Researcher: Which surface of the target, an archaeal winged helix-turn-helix, does this nanobody cover?

Target sequence: MPIRKNTLGKDLEVALQVFDSRKKGEEVYFSKLVKILDGRISRNRISQALDRLFDDGILTAEFKKINNKWARVYTVAGEAEVLLEDIYNQVSKD

Starting nanobody: QVQLVESGGGLVQAGGSLRLSCGASGTSFSIYITGWYRQASGKQRELVASIFSSGSTFYADSVKGRFTISRDNAKNTVYLQMNSLKPEDTAVYYCKAAIRRRKPSSFYWGQGTQVTVSS

Predicted complex (target, then binder):
């Protein structure tokens, strides 16, 4: 049985997922994050993390039409991008 | 304009401890989200630790278990407690922080403080 060696706080894990998905050119909206993080972070915790990250100025958001439905699409705020990129790069190294 | 000021660096024997502080100057701006970085001579700058408004923290593997980042909102100060210091921890340490005001936050850099760990 694998033992998890590193754990991130929920807010940080959500922020890094937004950064990673945007780096891959993907639109990031709530229901997509719920699907990506299924089994790791609950729907309610993802919603709370997104709210805190938006209020903190780490994420910004805009409404866009995704598959003919309006969705709030999240991105890393430009001012926070360097911090999150540095964290992302450190987490990716072994 | 807001400026971040690091303090607490110095010379210490291996196995010793230091506490770095990062504070905002200028006015009533609150330090909000902080990343501590270090740069050893001849190496690239690396992120050491960060703390978010939620209290979530991140630590580089090289310092996990030895370093602790914390925030004192009353003093508007972020600390990096460095225990069990090793010669490899020798570097200039500087903070990067978001400063909250009524408008959207911006990130600022400190000027750095030298930490030297002798064997």
């Amino acid at each position: 049985m694998p033992i998890r060696k590193n754990t991130l706080g929920k807010d940080l894990e959500v922020a890094l997922q937004v950064f990673d998905s945007r780096k891959k050119g993907e639109e990031v909206y709530f229901s997509k994050l719920v699907k990506i993080l299924d089994g790791r972070i609950s729907r309610n915790r993802i919603s709370q993390a997104l709210d805190r990250l938006f209020d903190d100025g780490i994420l910004t958001a805009e409404f866009k039409k995704i598959n003919n439905k309006w969705a709030r699409v999240y991105t890393v705020a430009g001012e926070a991008e360097v911090l999150l990129e540095d964290i992302y790069n450190q987490v990716s190294k072994d | 304009q807001v400026q971040l000021v690091e303090s607490g660096g110095g010379l210490v024997q291996a196995g010793g401890s230091l506490r770095l502080s990062c504070g905002a100057s200028g006015t009533s701006f609150s330090i909000y989200i902080t990343g501590w970085y270090r740069q050893a001579s001849g190496k690239q700058r690396e992120l050491v630790a960060s703390i978010f408004s939620s209290g979530s923290t991140f630590y580089a593997d090289s310092v996990k278990g030895r370093f602790t980042i914390s925030r004192d909102n009353a003093k508007n100060t972020v600390y990096l407690q460095m225990n069990s210091l090793k010669p490899e921890d020798t570097a200039v340490y500087y903070c990067k922080a978001a400063i909250r005001r009524r408008k959207p936050s911006s990130f600022y850099w400190g000027q750095g403080t030298q930490v030297t760990v002798s064997s």

Modeller: It covers a mostly helical face, where hydrophobic L12, I58, L83, L84 and I87 are bordered by acidic D11, D56, E79 and D86. All structures and binding effects here are computed, with none measured in a laboratory. Numbering is sequential along each chain, without an antibody scheme.

Researcher: The first trial is Y32W in CDR1, where the tyrosine only grazes target D56. Does it reduce binding?

Modeller: No, predicted binding holds. The pose shifts, and the tryptophan hydrogen-bonds to the target's D56 backbone and rests on G57 and I58. Binder S54 loses packing on target D11, so gains and losses may cancel. The parent sequence stays.

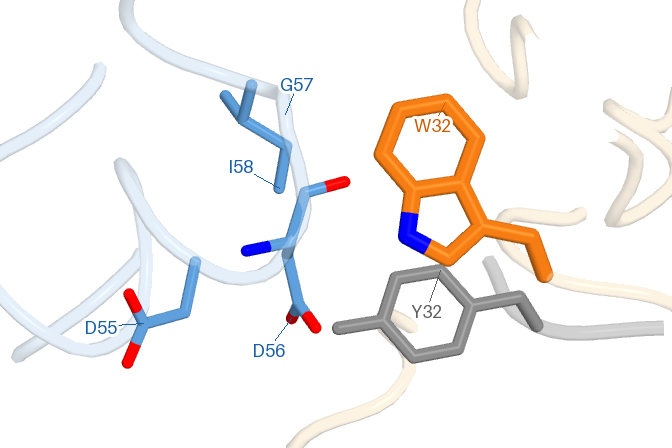
Y32W near target D56, G57 and I58, with the old side chain gray, the new one orange and target residues blue. Dashes in these pictures mark polar contacts in a single prediction; the discussion ignores those that don't recur across predictions.

Researcher: Next come F58Y in CDR2 and F107L in CDR3. F58 lies against target I87, Q90 and V91, and F107 against E79, A80 and L83. Does this variant retain, exceed or fall short of the parent's binding?

Modeller: It is predicted to retain it. In a shifted pose, Y58 adds target L12, while L107 sits on V82 and L83. Both still cover hydrophobic surface, which may explain the tie. Neither is kept.

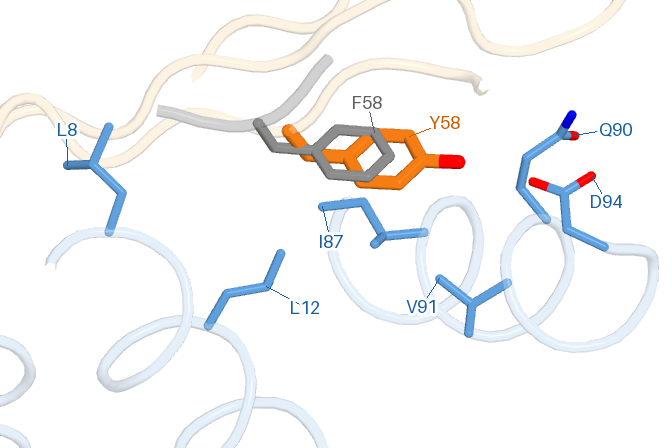
F58Y beside target L12, I87, Q90 and V91.

Researcher: Could Y32L, replacing that tyrosine at the edge of target D56, weaken the interaction?

Modeller: Unlikely; the prediction is that it strengthens it. L32 settles on target G57 and the pose shifts, bringing binder F52 onto target A15 and I58, and binder S50 onto I87. The smaller side chain may let the nanobody seat better. Y32L joins the parent sequence.

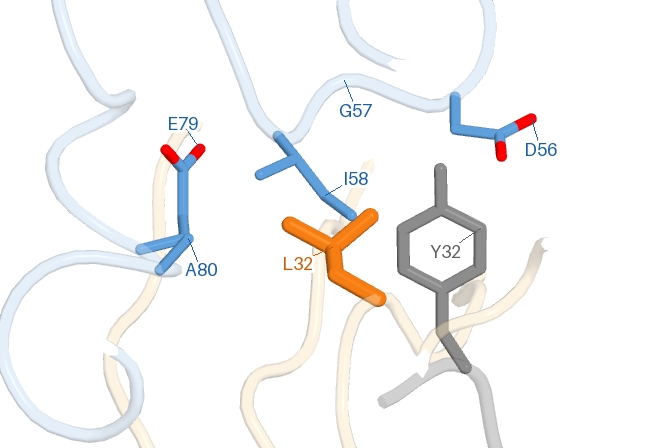
Y32L near target D56, G57 and I58, with the old binder overlaid on the new pose.

Researcher: Any binding benefit from T57P with F107L? In this parent, CDR2's T57 brushes target L12, and F107 rests on V82.

Modeller: Yes, a predicted benefit, and both are carried forward. L107 contacts target E79, V82 and L83, with a backbone hydrogen bond to E79. P57 still only brushes L12, though proline may stiffen the loop. Either mutation could be responsible.

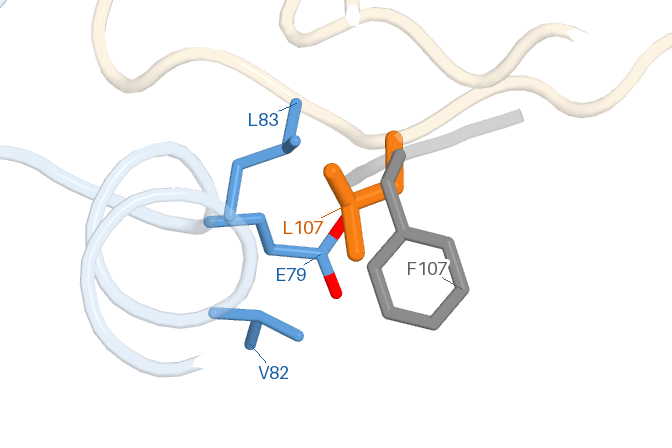
F107L beside target E79, V82 and L83.

Researcher: Might G35I with S56R bind more poorly? G35, in CDR1, hardly reaches target L83, and S56, in CDR2, skims D11 and L12.

Modeller: Yes, much poorer binding is expected, so the parent stands. I35 meets target L83 and I87. R56 forms a salt bridge with target D11 but also presses against the positive R52. The pose shifts and binder I33 leaves L83. Crowding, charge repulsion or both could be the cause.

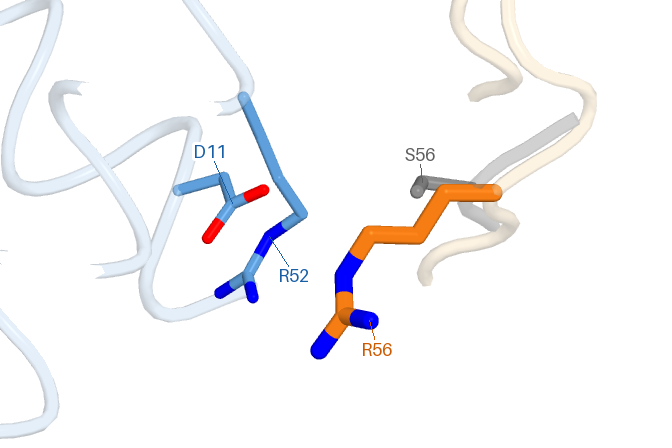
S56R with target D11 and R52, the old binder overlaid on the new pose.

Researcher: L32 sits on target G57, and L107 on E79, V82 and L83. Does L32F with L107I reduce binding?

Modeller: Yes, sharply in the prediction, and both are dropped. F32 reaches target I58 and E79, while I107 keeps only V82 and loses the backbone hydrogen bond. Isoleucine branches closer to the backbone and may fit poorly, but the pairing leaves the blame unsettled.

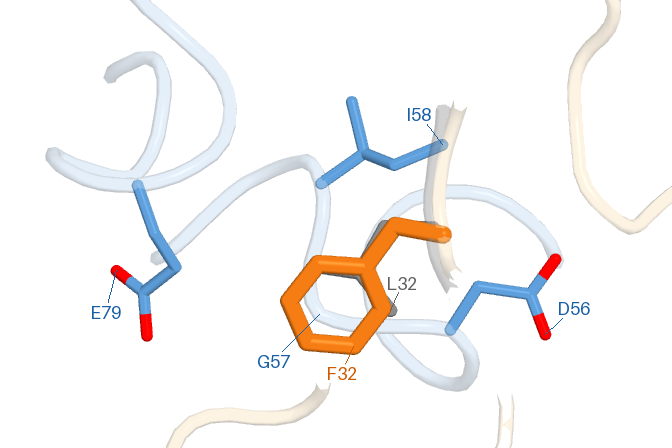
L32F near target G57, I58 and E79.

Researcher: In CDR3, A98 touches target A80, and S106 grazes E79. How does A98I with S106K compare with the parent?

Modeller: Its predicted binding falls far short, so neither is kept. I98 adds target L83, K106 forms no salt bridge with E79, and binder L32 moves from G57 to D56. The contacts don't explain so large a loss.

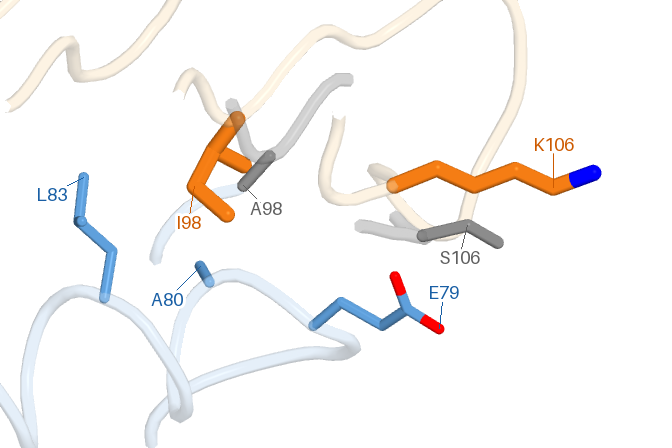
A98I and S106K beside target E79, A80 and L83.

Researcher: CDR2's F52 contacts target D11, L12, A15, L53, I58 and L84. Could F52L weaken the interaction?

Modeller: Unlikely; modelled binding strengthens, and F52L enters the parent sequence. Leucine keeps only D11 and L12, but binder S56 gains hydrogen bonds to the target backbone at G9 and L12, and binder K64 reaches T7. Removing the ring may let CDR2 lie closer to that stretch.

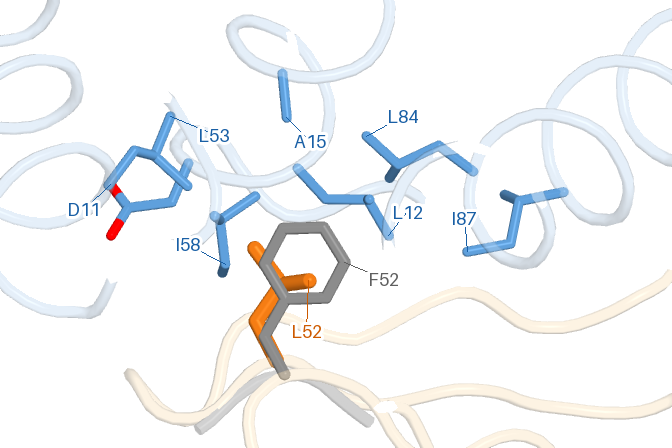
F52L among target D11, L12, A15, L53, I58 and L84.

Researcher: L32 now rests on target G57 and I58. Any benefit from L32F alone?

Modeller: None. It's a predicted liability, and leucine stays. The ring contacts target I58, E79 and A80, while binder A98 loses A80 and binder S105 loses hydrogen bonds to E79 and A80. It may intrude on space that CDR3 uses.

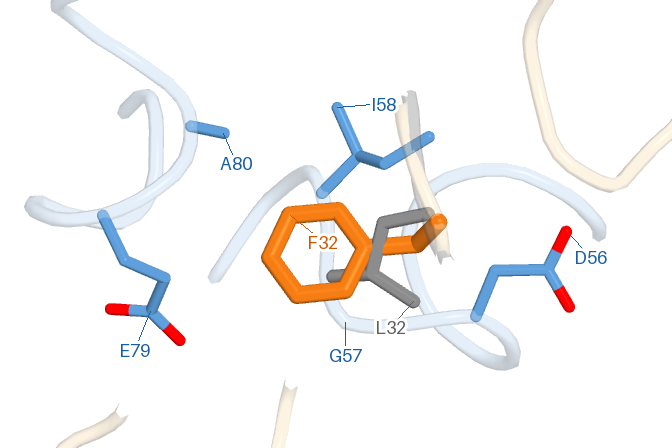
L32F near target G57, I58, E79 and A80.

Researcher: Might G35K with S56N bind more poorly? G35 is just within reach of target L83, and S56 hydrogen-bonds to the backbone of G9 and L12.

Modeller: Yes, far poorer binding is expected, and both are discarded. No reliable pose emerges, so the new contacts are unknown. A charged lysine beside hydrophobic L83 could be costly, as could disturbing the serine's bonds.

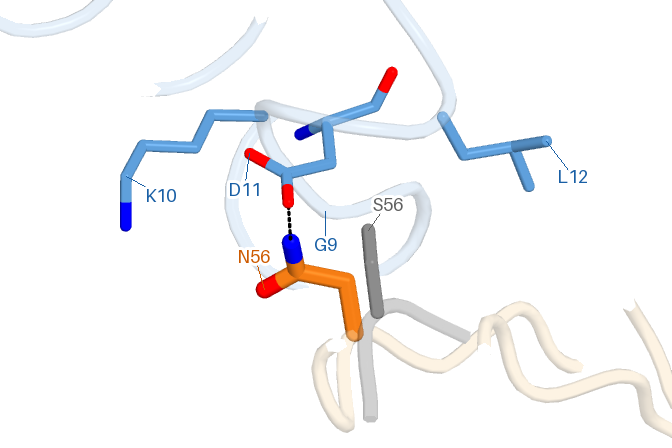
S56N with target G9, K10, D11 and L12.

Researcher: S106 makes only glancing contact with target E79. Does S106T reduce binding?

Modeller: No, computed binding holds. Threonine leans on E79, but one extra methyl group against a charged residue probably adds little. The parent is unchanged.

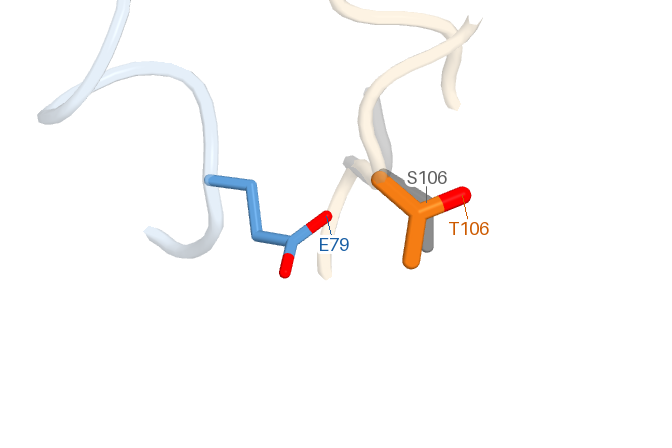
S106T beside target E79.

Researcher: F58 covers target L8, I87, Q90 and V91, while CDR3's S105 hydrogen-bonds to the backbone of E79 and A80. Does F58V with S105A retain, exceed or fall short of the parent's binding?

Modeller: It falls far short in the prediction and is set aside. V58 touches only target L12, and A105, lacking a hydroxyl, keeps just the backbone bond to E79. Binder S56 also loses its bonds to G9 and L12. Valine is probably too short to replace the ring, though either mutation may contribute.

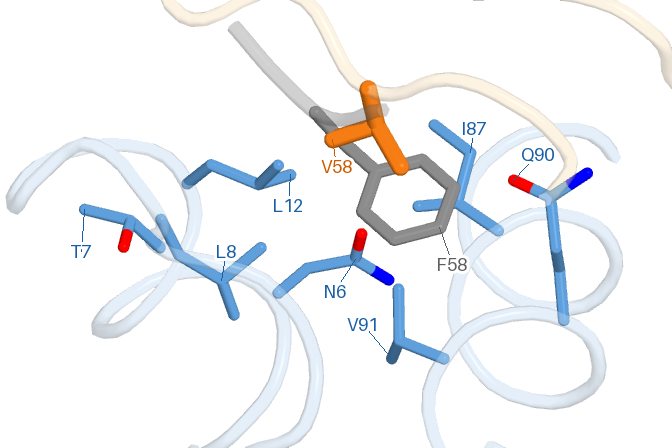
F58V with target L8, L12, I87, Q90 and V91.

Researcher: Could S56L with S106I weaken the interaction? S56 bonds to the target backbone at G9 and L12, and S106 skims E79.

Modeller: Yes, it likely weakens it greatly, so the parent stays. L56 lies against target G9, D11 and L12 without those hydrogen bonds, and I106 finds no lasting contact. Binder L32 and I33 both leave target I58. Trading a hydroxyl for hydrophobic bulk at 56 is a plausible cause, but it isn't isolated.

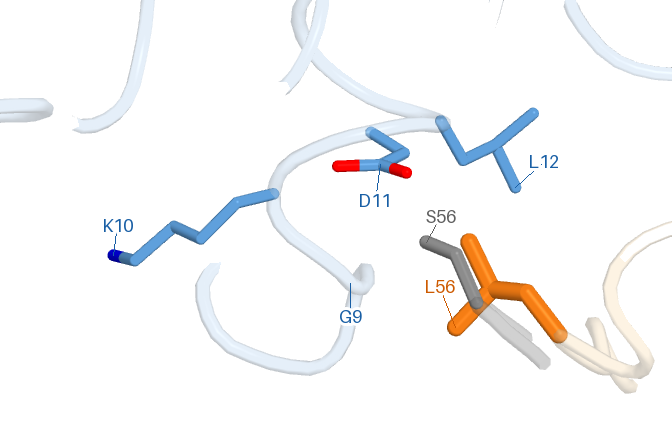
S56L beside target G9, D11 and L12.

Researcher: Any benefit from S53R with A98F? CDR2's S53 hydrogen-bonds to target D56, and A98 touches A80.

Modeller: Yes, a predicted benefit, and both join the parent sequence. R53 forms a salt bridge with D56, and F98 spreads over target E79 and A80. Charge pairing and broader packing could each help. Binder S105 loses its hydrogen bonds to E79 and A80, so those appear dispensable here.

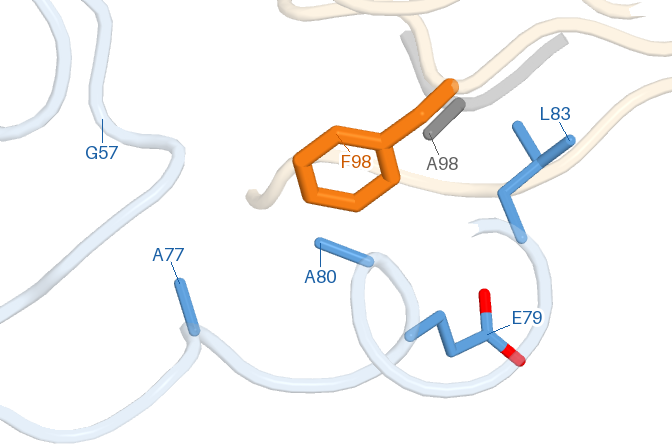
A98F beside target E79, A80 and L83.

Researcher: Might L52W with Y59R bind more poorly? L52 contacts target D11 and L12, and CDR2's Y59 lies on T7 with a hydrogen bond between their backbones.

Modeller: Yes, much poorer binding is expected, and neither is kept. W52 reaches target L12, A15, L53, I58 and L84, much as phenylalanine did. R59 has no stable contact, and binder I33 loses A80 and L84. The large ring may displace its neighbours, or losing the hold on T7 may matter more.

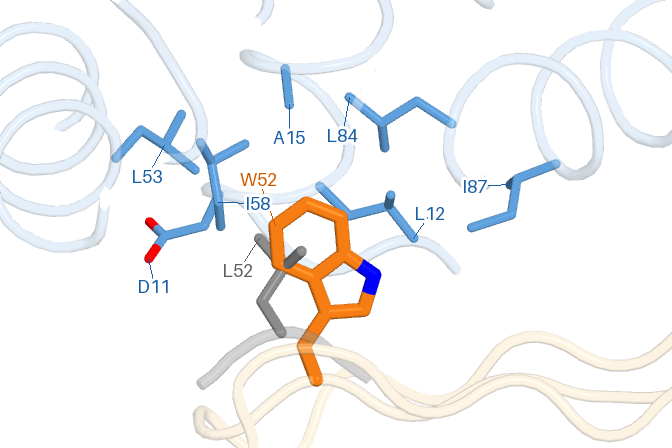
L52W among target L12, A15, L53, I58 and L84.

Researcher: CDR3's R100 lies against target D56 and hydrogen-bonds to its backbone. Does R100N reduce binding?

Modeller: No, predicted binding holds, although N100 makes no consistent target contact. Perhaps binder R53 already engages D56 well enough. The parent keeps R100.

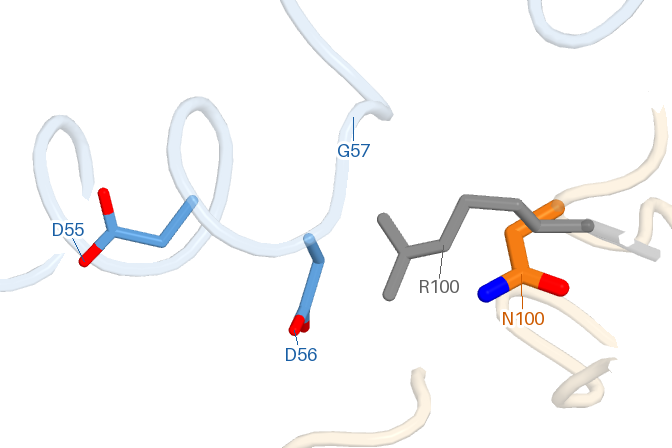
R100N near target D55, D56 and G57.

Researcher: Which design comes out best overall?

Modeller: The one carrying Y32L, F52L, S53R, T57P, A98F and F107L. It is predicted to bind far better than the start, with a confidently modelled interface.

Final nanobody: QVQLVESGGGLVQAGGSLRLSCGASGTSFSILITGWYRQASGKQRELVASILRSGSPFYADSVKGRFTISRDNAKNTVYLQMNSLKPEDTAVYYCKAFIRRRKPSSLYWGQGTQVTVSS

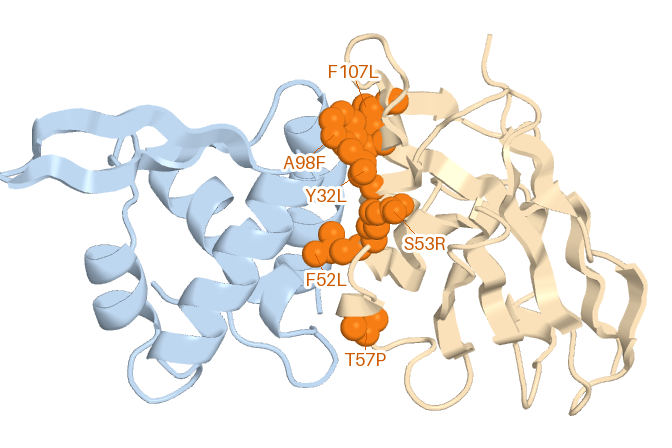
The final complex, with the target pale blue, the binder pale orange and side chains that differ from the start as orange spheres.

Researcher: What does this target want from a binder?

Modeller: The predictions favor hydrophobic side chains of the right size over the middle of this face. Binder I33 covers target I58, A80, L83 and L84, L47 covers I87, and L107 covers V82 and L83. Position 58 seems to need an aromatic ring over I87, Q90 and V91. At 32 and 52, single mutations favor leucine over phenylalanine, even though the ring touches more residues.

Around the rim, the favored design pairs positive or polar side chains with target acids: R53 with D56, K96 and Y37 with D86, and S54 with D11. S56, P57 and Y59 hydrogen-bond to the target backbone between T7 and L12, and F98 covers E79 and A80. R53 and F98 arrive together, as do P57 and L107, so their separate contributions remain uncertain.

The predictions argue against aromatic bulk at 32 and 52. They also caution against enlarging G35 or S56, shrinking F58 or replacing Y59, though that evidence comes from paired mutations. Asparagine at 100 and threonine at 106 are tolerated, with no predicted gain.